The target is the co-chaperone DjlA N-terminal domain-containing protein from Robiginitomaculum sp., and the starting design is a nanobody. All structures and binding outcomes here are computed, not measured.

Target: MTNTRADTLIEDYGKFTPMSMNEAGALAHRVFADGAASREEAEILLGACSLFDESDLGWRHVVSQEIQRHVLDDGQMRAGAEDWLIATLASLQTPQSISLDLVQGVMLAADNATAKLGQIGLRSALSCMKAVANDAQALSAQTG

Starting nanobody, numbered sequentially along its chain: EVQLVESGGGLVQAGGSLRLSCVASGIIDDLLTLAWYRQPPGNERDWVATIFRKYTKYADSVKGRFTVSRDNAKNTLYLQMNSLEPEDTATYYCWDFKNDIWGQGTLVTVSS

Here is the predicted structure of the unmutated complex.
Amino acid sequence: MTNTRADTLIEDYGKFTPMSMNEAGALAHRVFADGAASREEAEILLGACSLFDESDLGWRHVVSQEIQRHVLDDGQMRAGAEDWLIATLASLQTPQSISLDLVQGVMLAADNATAKLGQIGLRSALSCMKAVANDAQALSAQTG
Amino acid sequence: EVQLVESGGGLVQAGGSLRLSCVASGIIDDLLTLAWYRQPPGNERDWVATIFRKYTKYADSVKGRFTVSRDNAKNTLYLQMNSLEPEDTATYYCWDFKNDIWGQGTLVTVSS
């Protein structure tokens, strides 16, 4: 198993989690200073979402930032990147809150994203809304 | 579709060791997150351990005693359980995080 910059980021983030979004972004910028994550590294970062809590805003920020850098070149989706991202986010390994962060970030930054990616974002948003509703109902039952 | 089959459960005395196996019908690789859960009698399933690449996580109750590993060539996830306690008695399940698929479970009974 080859140690990548993605592994460095996972290990360094893990020592100090949770970080603020600013601290996490600075760490990722340093680790990837010589260029955006490769496809392999992007996949490793996405899979590592299983190692951190969904409430870890620093990790969510890092993943969104570095995946955006991977899929976009100056506001343009790189060739094949949208289909890759859609297929990758269909996996249950990426929590829906993180999928929503990624899709929203890419859709806002890209000139040429398509409705297919938007459909993934809608599904993620609906899933996140169901989770919030369930939590609110559970909390109400505890206090009622 | 991937199917998961656990084995290796049985009766063991407290302080003993046991290794559980989970064989997948599909390919397991380093990008797949796999986990062990357990369900004590009359209780809900509890998370035990997770593995992604070289990274592992453990529930506090099993840290230092249990080790999760995998052999991708054999499509097999392992749980090495040492220093077993009666509280470890449960049906143990493996879980494929990507596909949200559970195995059938293997029963571990730890006698005092």

The nanobody sits against a mostly helical surface. Its CDR2 covers the target's N-terminal region and the stretch from Ile44 to Leu51. CDR1 reaches target Met1, Glu43, Ile44, Ser50 and Gln93, while CDR3 meets target Leu92 and Gln93. Each candidate makes replacements in the reference, the best design so far, and is compared with it.

Problem: What follows from Arg53Tyr/Phe97Asp/Lys98Glu? In CDR2, Arg53 forms a salt bridge with target Asp7, hydrogen-bonds to the Thr2 backbone and touches Met1 and Ile44. In CDR3, Phe97 and Lys98 contact target Gln93, and Phe97 also meets Leu92.

Solution: Predicted affinity decreases sharply, and no reliable binding mode emerges. Losing the salt bridge while adding two acids near an acidic target may be responsible.

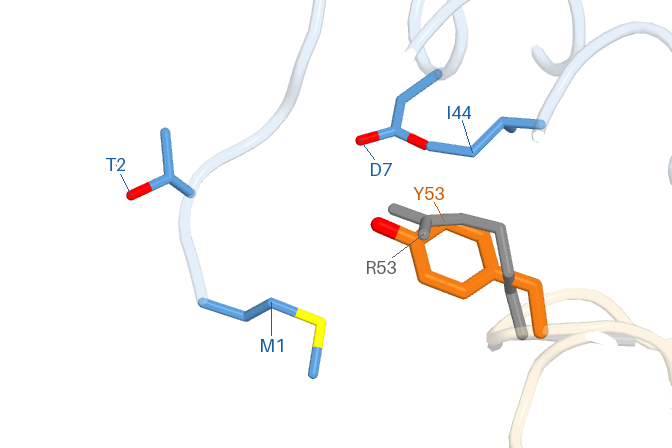
Arg53Tyr near target Met1, Thr2, Asp7 and Ile44, with the old side chain gray, the new one orange and target residues blue. In every panel, a dashed line is a polar contact in that particular model; the text goes by what most predictions agree on, which may be fewer bonds.

Problem: How does Leu31Asn/Thr33Ile in CDR1 fare? Leu31 rests against target Glu43 and Ile44, its backbone hydrogen-bonding to Gln93. Thr33 hydrogen-bonds to target Ser50 and Gln93.

Solution: This is a much poorer predicted binder, with an uncertain placement. A nonpolar contact and a hydroxyl go together, so neither loss can be singled out.

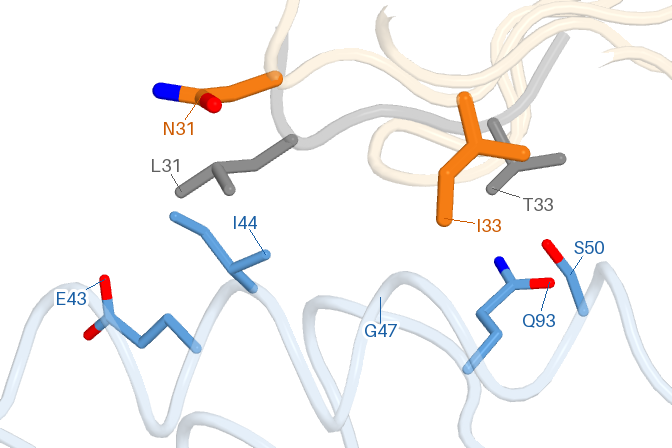
Leu31Asn/Thr33Ile near target Glu43, Ile44, Ser50 and Gln93.

Problem: What about Arg53Tyr/Phe97Asn, which changes the partners of target Asp7 and Leu92?

Solution: The pair is predicted to weaken binding greatly, again without a dependable pose. No acid is added this time, casting suspicion on the loss of Arg53, although Phe97 changes too.

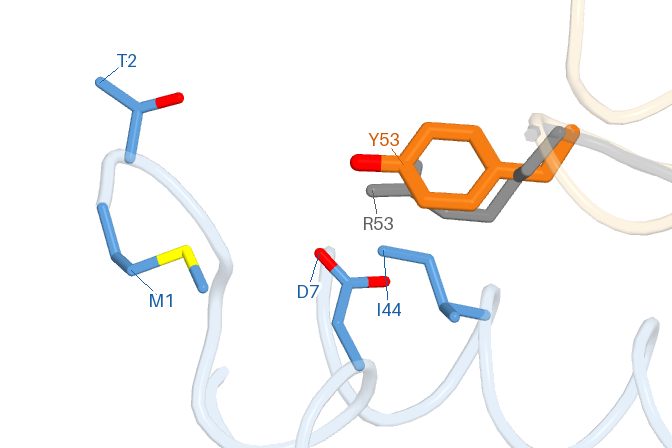
Arg53Tyr beside target Met1, Thr2, Asp7 and Ile44.

Problem: What does Leu32Phe/Arg53Val/Asp100Gly do? Leu32 in CDR1 grazes target Gln93, Arg53 pairs with target Asp7, and Asp100 in CDR3 touches target Leu92.

Solution: It is predicted to destabilize the complex severely, leaving the pose unresolved. Like tyrosine, valine offers Asp7 no positive charge, a plausible shared cause.

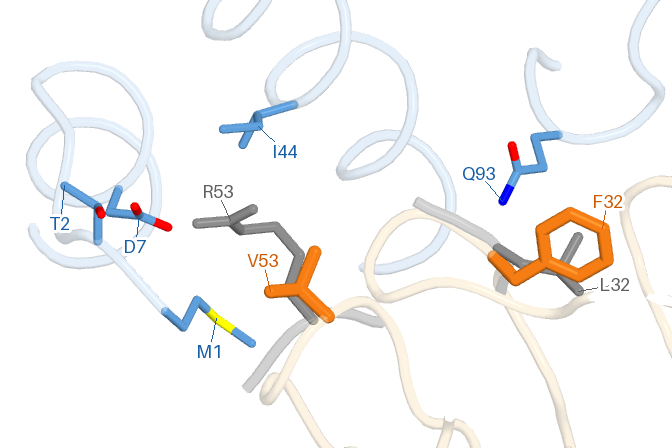
Leu32Phe/Arg53Val laid onto the earlier design's pose, near target Asp7, Ile44 and Gln93.

Problem: How does Leu31Lys/Tyr55Ile/Lys98Arg compare? Leu31 touches target Glu43 and Ile44, and Lys98 touches target Gln93. Tyr55 in CDR2 hydrogen-bonds to target Asp7 and lies against Ile10, Glu11 and Leu51.

Solution: The candidate is expected to be a far weaker binder and cannot be placed reliably. Branched isoleucine may cover this patch less well than a flat ring.

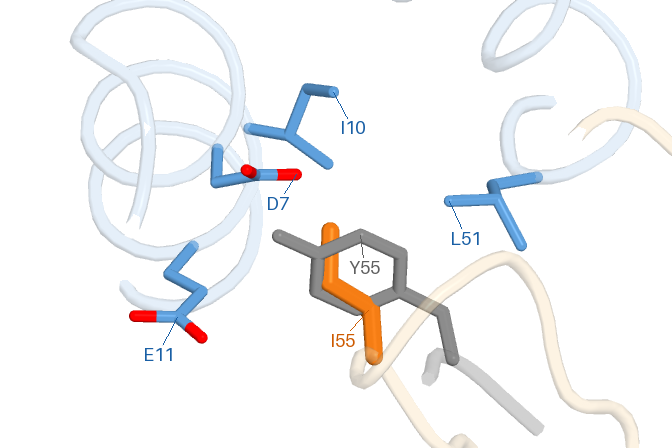
Tyr55Ile among target Asp7, Ile10, Glu11 and Leu51.

Problem: What is the effect of Thr33Ile/Tyr55Phe/Phe97Ser? Thr33 hydrogen-bonds to target Ser50 and Gln93, Tyr55 to target Asp7, and Phe97 leans on target Leu92 and Gln93.

Solution: Predicted affinity increases, and this candidate becomes the reference. Ile33 fits against target Gly47 and Ser50, Phe55 covers Asp7, Ile10, Glu11 and Leu51, and Ser97 makes a backbone hydrogen bond with Gln93. The binder's Leu31 loses its bond to Gln93, and its Asp100 leaves Leu92. Nonpolar packing may outweigh the lost bonds, especially where glycine exposes the helix surface, but no replacement is tested alone.

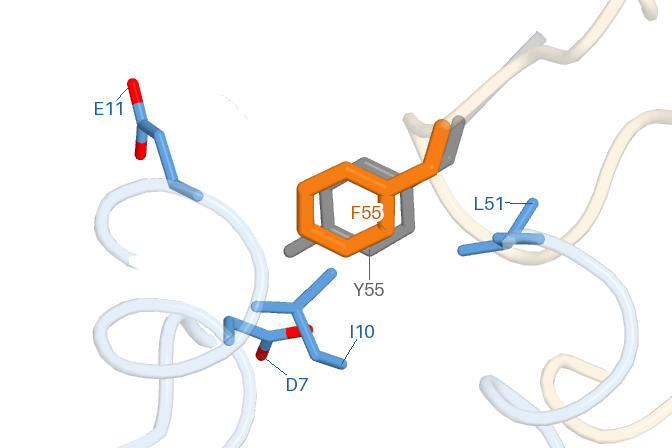
Tyr55Phe against target Asp7, Ile10, Glu11 and Leu51.

Problem: What happens with Ile33Thr/Phe55Tyr/Ser97Asp? Ile33 now touches target Gly47 and Ser50, Phe55 spans target Asp7 to Leu51, and Ser97 bonds with target Gln93.

Solution: The result is a poorer predicted binder. Thr33 regains its hydrogen bond to target Ser50 but loses Gly47, Tyr55 bonds to Asp7 and Glu11, and Asp97 keeps the backbone bond. Extra hydrogen bonds need not help, perhaps because buried polar groups must give up water; the added acid could also hurt.

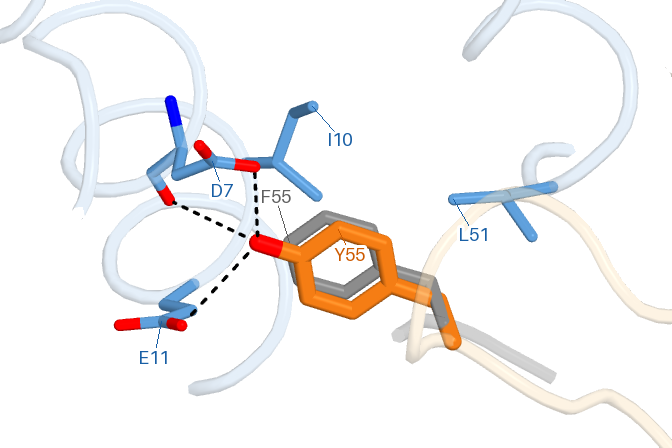
Phe55Tyr beside target Asp7, Ile10, Glu11 and Leu51.

Problem: How does Phe55Met/Lys98Arg perform? Phe55 lies over target Ile10 and Leu51, while Lys98 only brushes target Ser91 and Gln93.

Solution: It is predicted to weaken binding greatly, with no trustworthy pose. Flexible methionine may be a poor substitute for the ring, though Lys98Arg also accompanied Tyr55Ile.

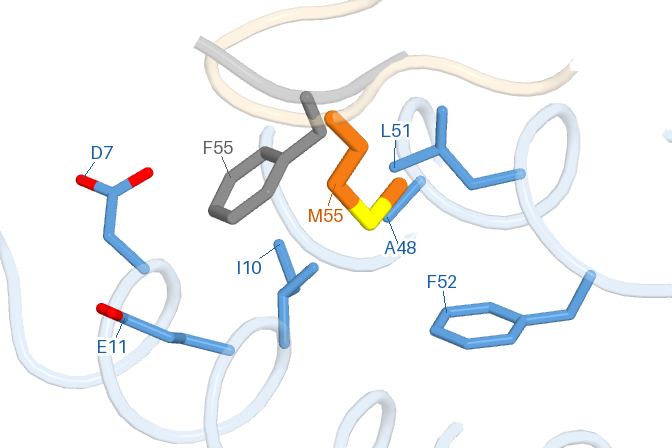
Phe55Met laid onto the earlier design's pose, near target Asp7, Ile10, Glu11 and Leu51.

Problem: What comes of Phe52Val/Arg53Tyr in CDR2? Phe52 covers target Ile44, Gly47, Ala48 and Leu51, and Arg53 engages target Thr2, Asp7 and Ile44.

Solution: Predicted affinity decreases steeply, and the placement becomes uncertain. Valine probably underfills the hydrophobic patch, while tyrosine again forfeits the salt bridge.

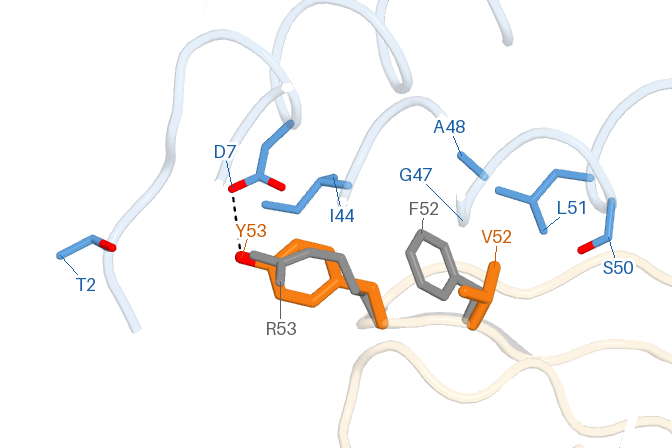
Phe52Val/Arg53Tyr near target Asp7, Ile44, Gly47 and Leu51.

Problem: Where does Asp30Tyr/Ile33Gln/Phe52Ile stand? Asp30 in CDR1 has no lasting target contact, while Ile33 and Phe52 both meet the helix around target Gly47.

Solution: It is expected to be a weaker binder. Tyr30 reaches target Met1 and Gln33 hydrogen-bonds to Ser50, but Gln33 misses Gly47 and Ile52 retains only Gly47 and Leu51. Reduced coverage of the helix is a likely cost.

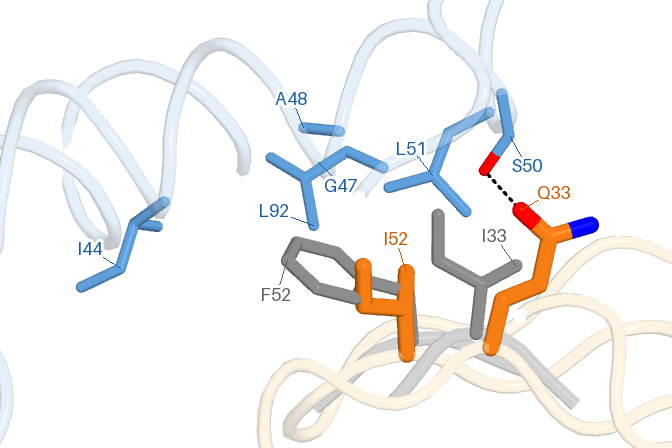
Ile33Gln/Phe52Ile along target Ile44, Gly47, Ala48, Ser50 and Leu51.

Problem: What does Asp30Glu/Thr50Asp change? Asp30 has no stable partner, and the binder's Thr50 in CDR2 just grazes the target's Ser50.

Solution: The pair is predicted to destabilize the complex greatly. Glu30 comes close to target Glu40, Asp50 gains no real contact, and the binder's Ile33 loses target Gly47. Charge repulsion and disturbed packing may both contribute.

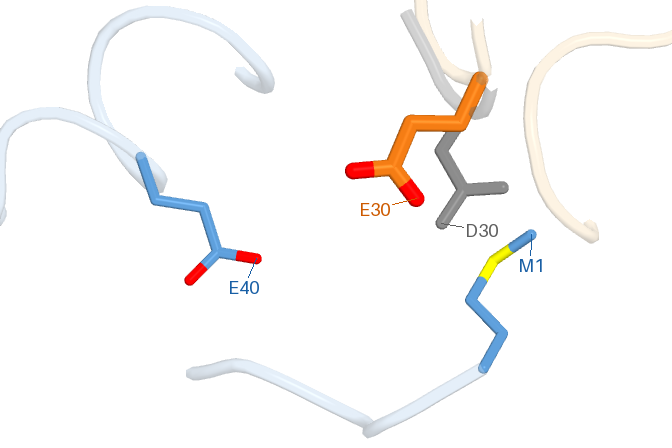
Asp30Glu near target Met1 and Glu40.

Problem: How does Asp30Tyr/Lys57Pro/Lys98Tyr fare? Asp30 lacks a steady partner, Lys57 in CDR2 touches target Leu51, and Lys98 skims target Ser91 and Gln93.

Solution: Predicted affinity decreases. Tyr30 contacts target Glu40 and hydrogen-bonds to Glu43, Pro57 keeps Leu51, and Tyr98 meets Ser91 and Leu92. These contacts do not explain the decline; losing two positive charges or constraining the backbone might.

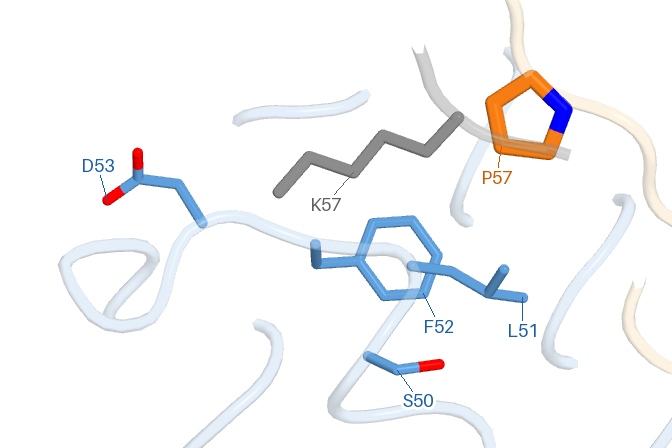
Lys57Pro near target Ser50, Leu51, Phe52 and Asp53.

Problem: What follows from Leu31Val/Ile33Phe/Lys57Arg? Leu31 touches target Glu43 and Ile44, Ile33 target Gly47 and Ser50, and Lys57 target Leu51.

Solution: This is a far poorer predicted binder, lacking a reliable pose. Phenylalanine may be too bulky at position 33, though the other replacements could share responsibility.

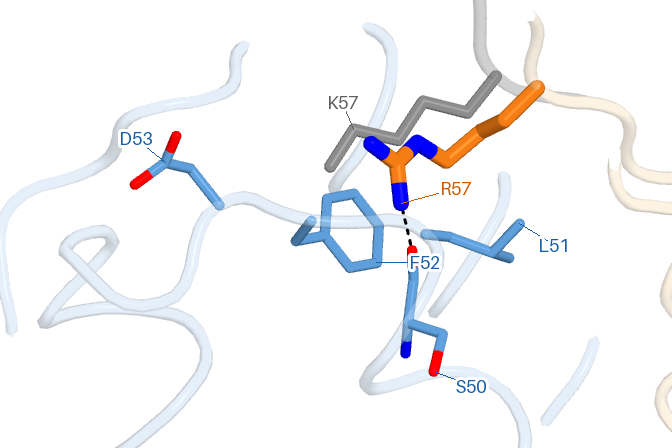
Lys57Arg near target Ser50, Leu51, Phe52 and Asp53.

Problem: What about Phe55Val/Lys98Glu? Phe55 covers target Ile10 and Leu51, and Lys98 lightly contacts target Ser91 and Gln93.

Solution: The candidate is expected to be a much weaker binder, its position unresolved. Ring loss now coincides with a large decline even without Arg98, although the charge reversal may add to it.

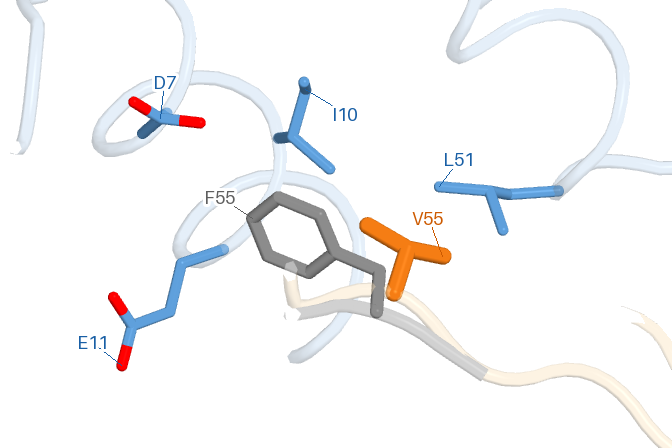
Phe55Val laid onto the earlier design's pose, near target Asp7, Ile10, Glu11 and Leu51.

Problem: What is the effect of Asp29Ser/Leu31Asn in CDR1? Asp29 makes no persistent target contact, and Leu31 rests on target Glu43 and Ile44.

Solution: The pair is predicted to strengthen binding and becomes the reference. Ser29 has no steady partner, and Asn31 only brushes target Ile44 and Leu92, so contacts do not explain the gain. Removing an acid may ease repulsion. Asn31 and Ile33 fared badly together in the starting design, suggesting that their effects depend on the surrounding sequence.

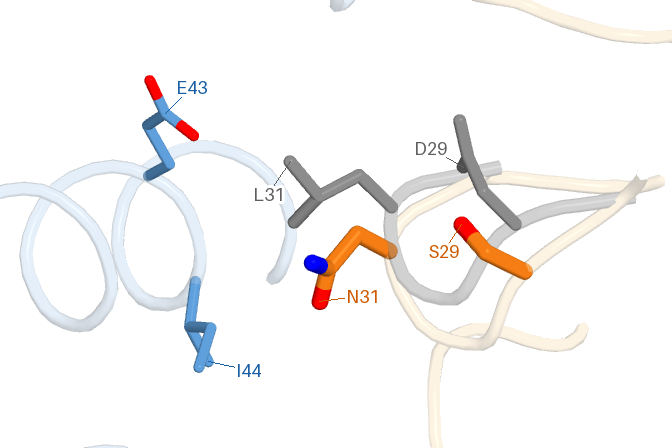
Asp29Ser/Leu31Asn with target Glu43 and Ile44.

Problem: How does Phe55Met/Thr56Val/Ser97Phe compare? Phe55 covers target Ile10 and Leu51, Thr56 in CDR2 grazes that leucine, and Ser97 makes a backbone bond with target Gln93.

Solution: It is predicted to destabilize the complex severely, and no dependable pose remains. Ring loss at 55 is again a suspect, here with Lys98 intact, though restored bulk at 97 may also matter.

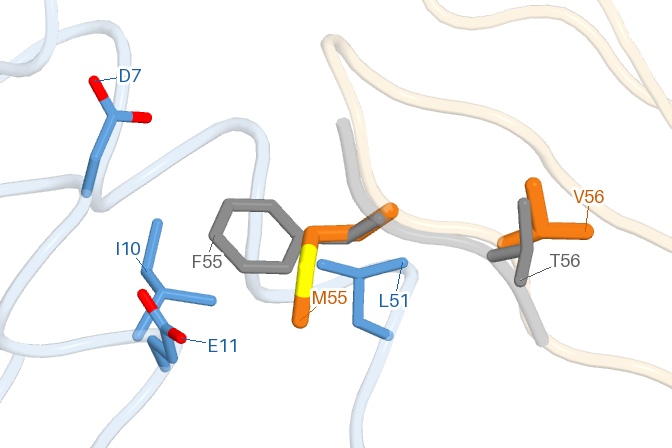
Phe55Met/Thr56Val laid onto the earlier design's pose, near target Asp7, Ile10, Glu11 and Leu51.

The best design overall carries Asp29Ser/Leu31Asn/Thr33Ile/Tyr55Phe/Phe97Ser. It is expected to be a much stronger binder than the start, although its modelled interface is only moderately certain.

Final nanobody: EVQLVESGGGLVQAGGSLRLSCVASGIISDNLILAWYRQPPGNERDWVATIFRKFTKYADSVKGRFTVSRDNAKNTLYLQMNSLEPEDTATYYCWDSKNDIWGQGTLVTVSS

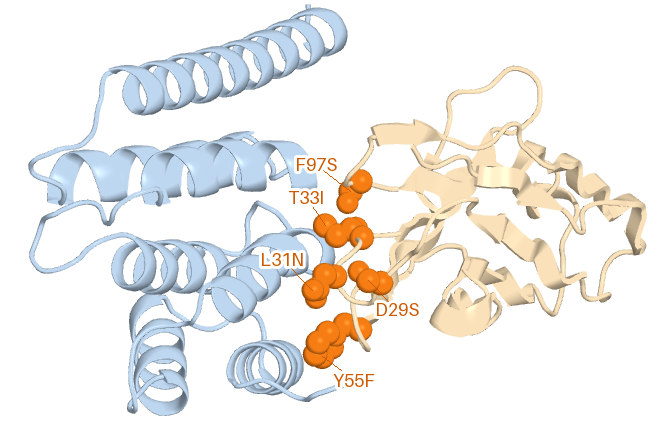
The whole final complex, with the target pale blue, the binder pale orange and side chains that differ from the start as orange spheres.

The predictions favor a hydrophobic center bordered by positive charge. CDR2 carries most of the interface: Phe52 covers target Ile44, Gly47, Ala48 and Leu51, and Phe55 covers target Ile10 and Leu51 beside Asp7 and Glu11. Arg53 and Lys54 form salt bridges with those two acids, respectively, and Lys57 touches target Leu51. In CDR1, a medium-sized nonpolar residue appears to suit position 33, where isoleucine meets target Gly47, Ser50 and Leu92. In CDR3, small Ser97 and Lys98 make backbone hydrogen bonds with target Gln93 and Ser91, respectively.

The predictions disfavor candidates that remove Arg53, put nonaromatic residues at 52 or 55, replace Lys98, or add acids facing this acidic surface. Because replacements always came in groups, these preferences are inferences, but together they favor preserving the two rings and their charged neighbors over simply adding contacts.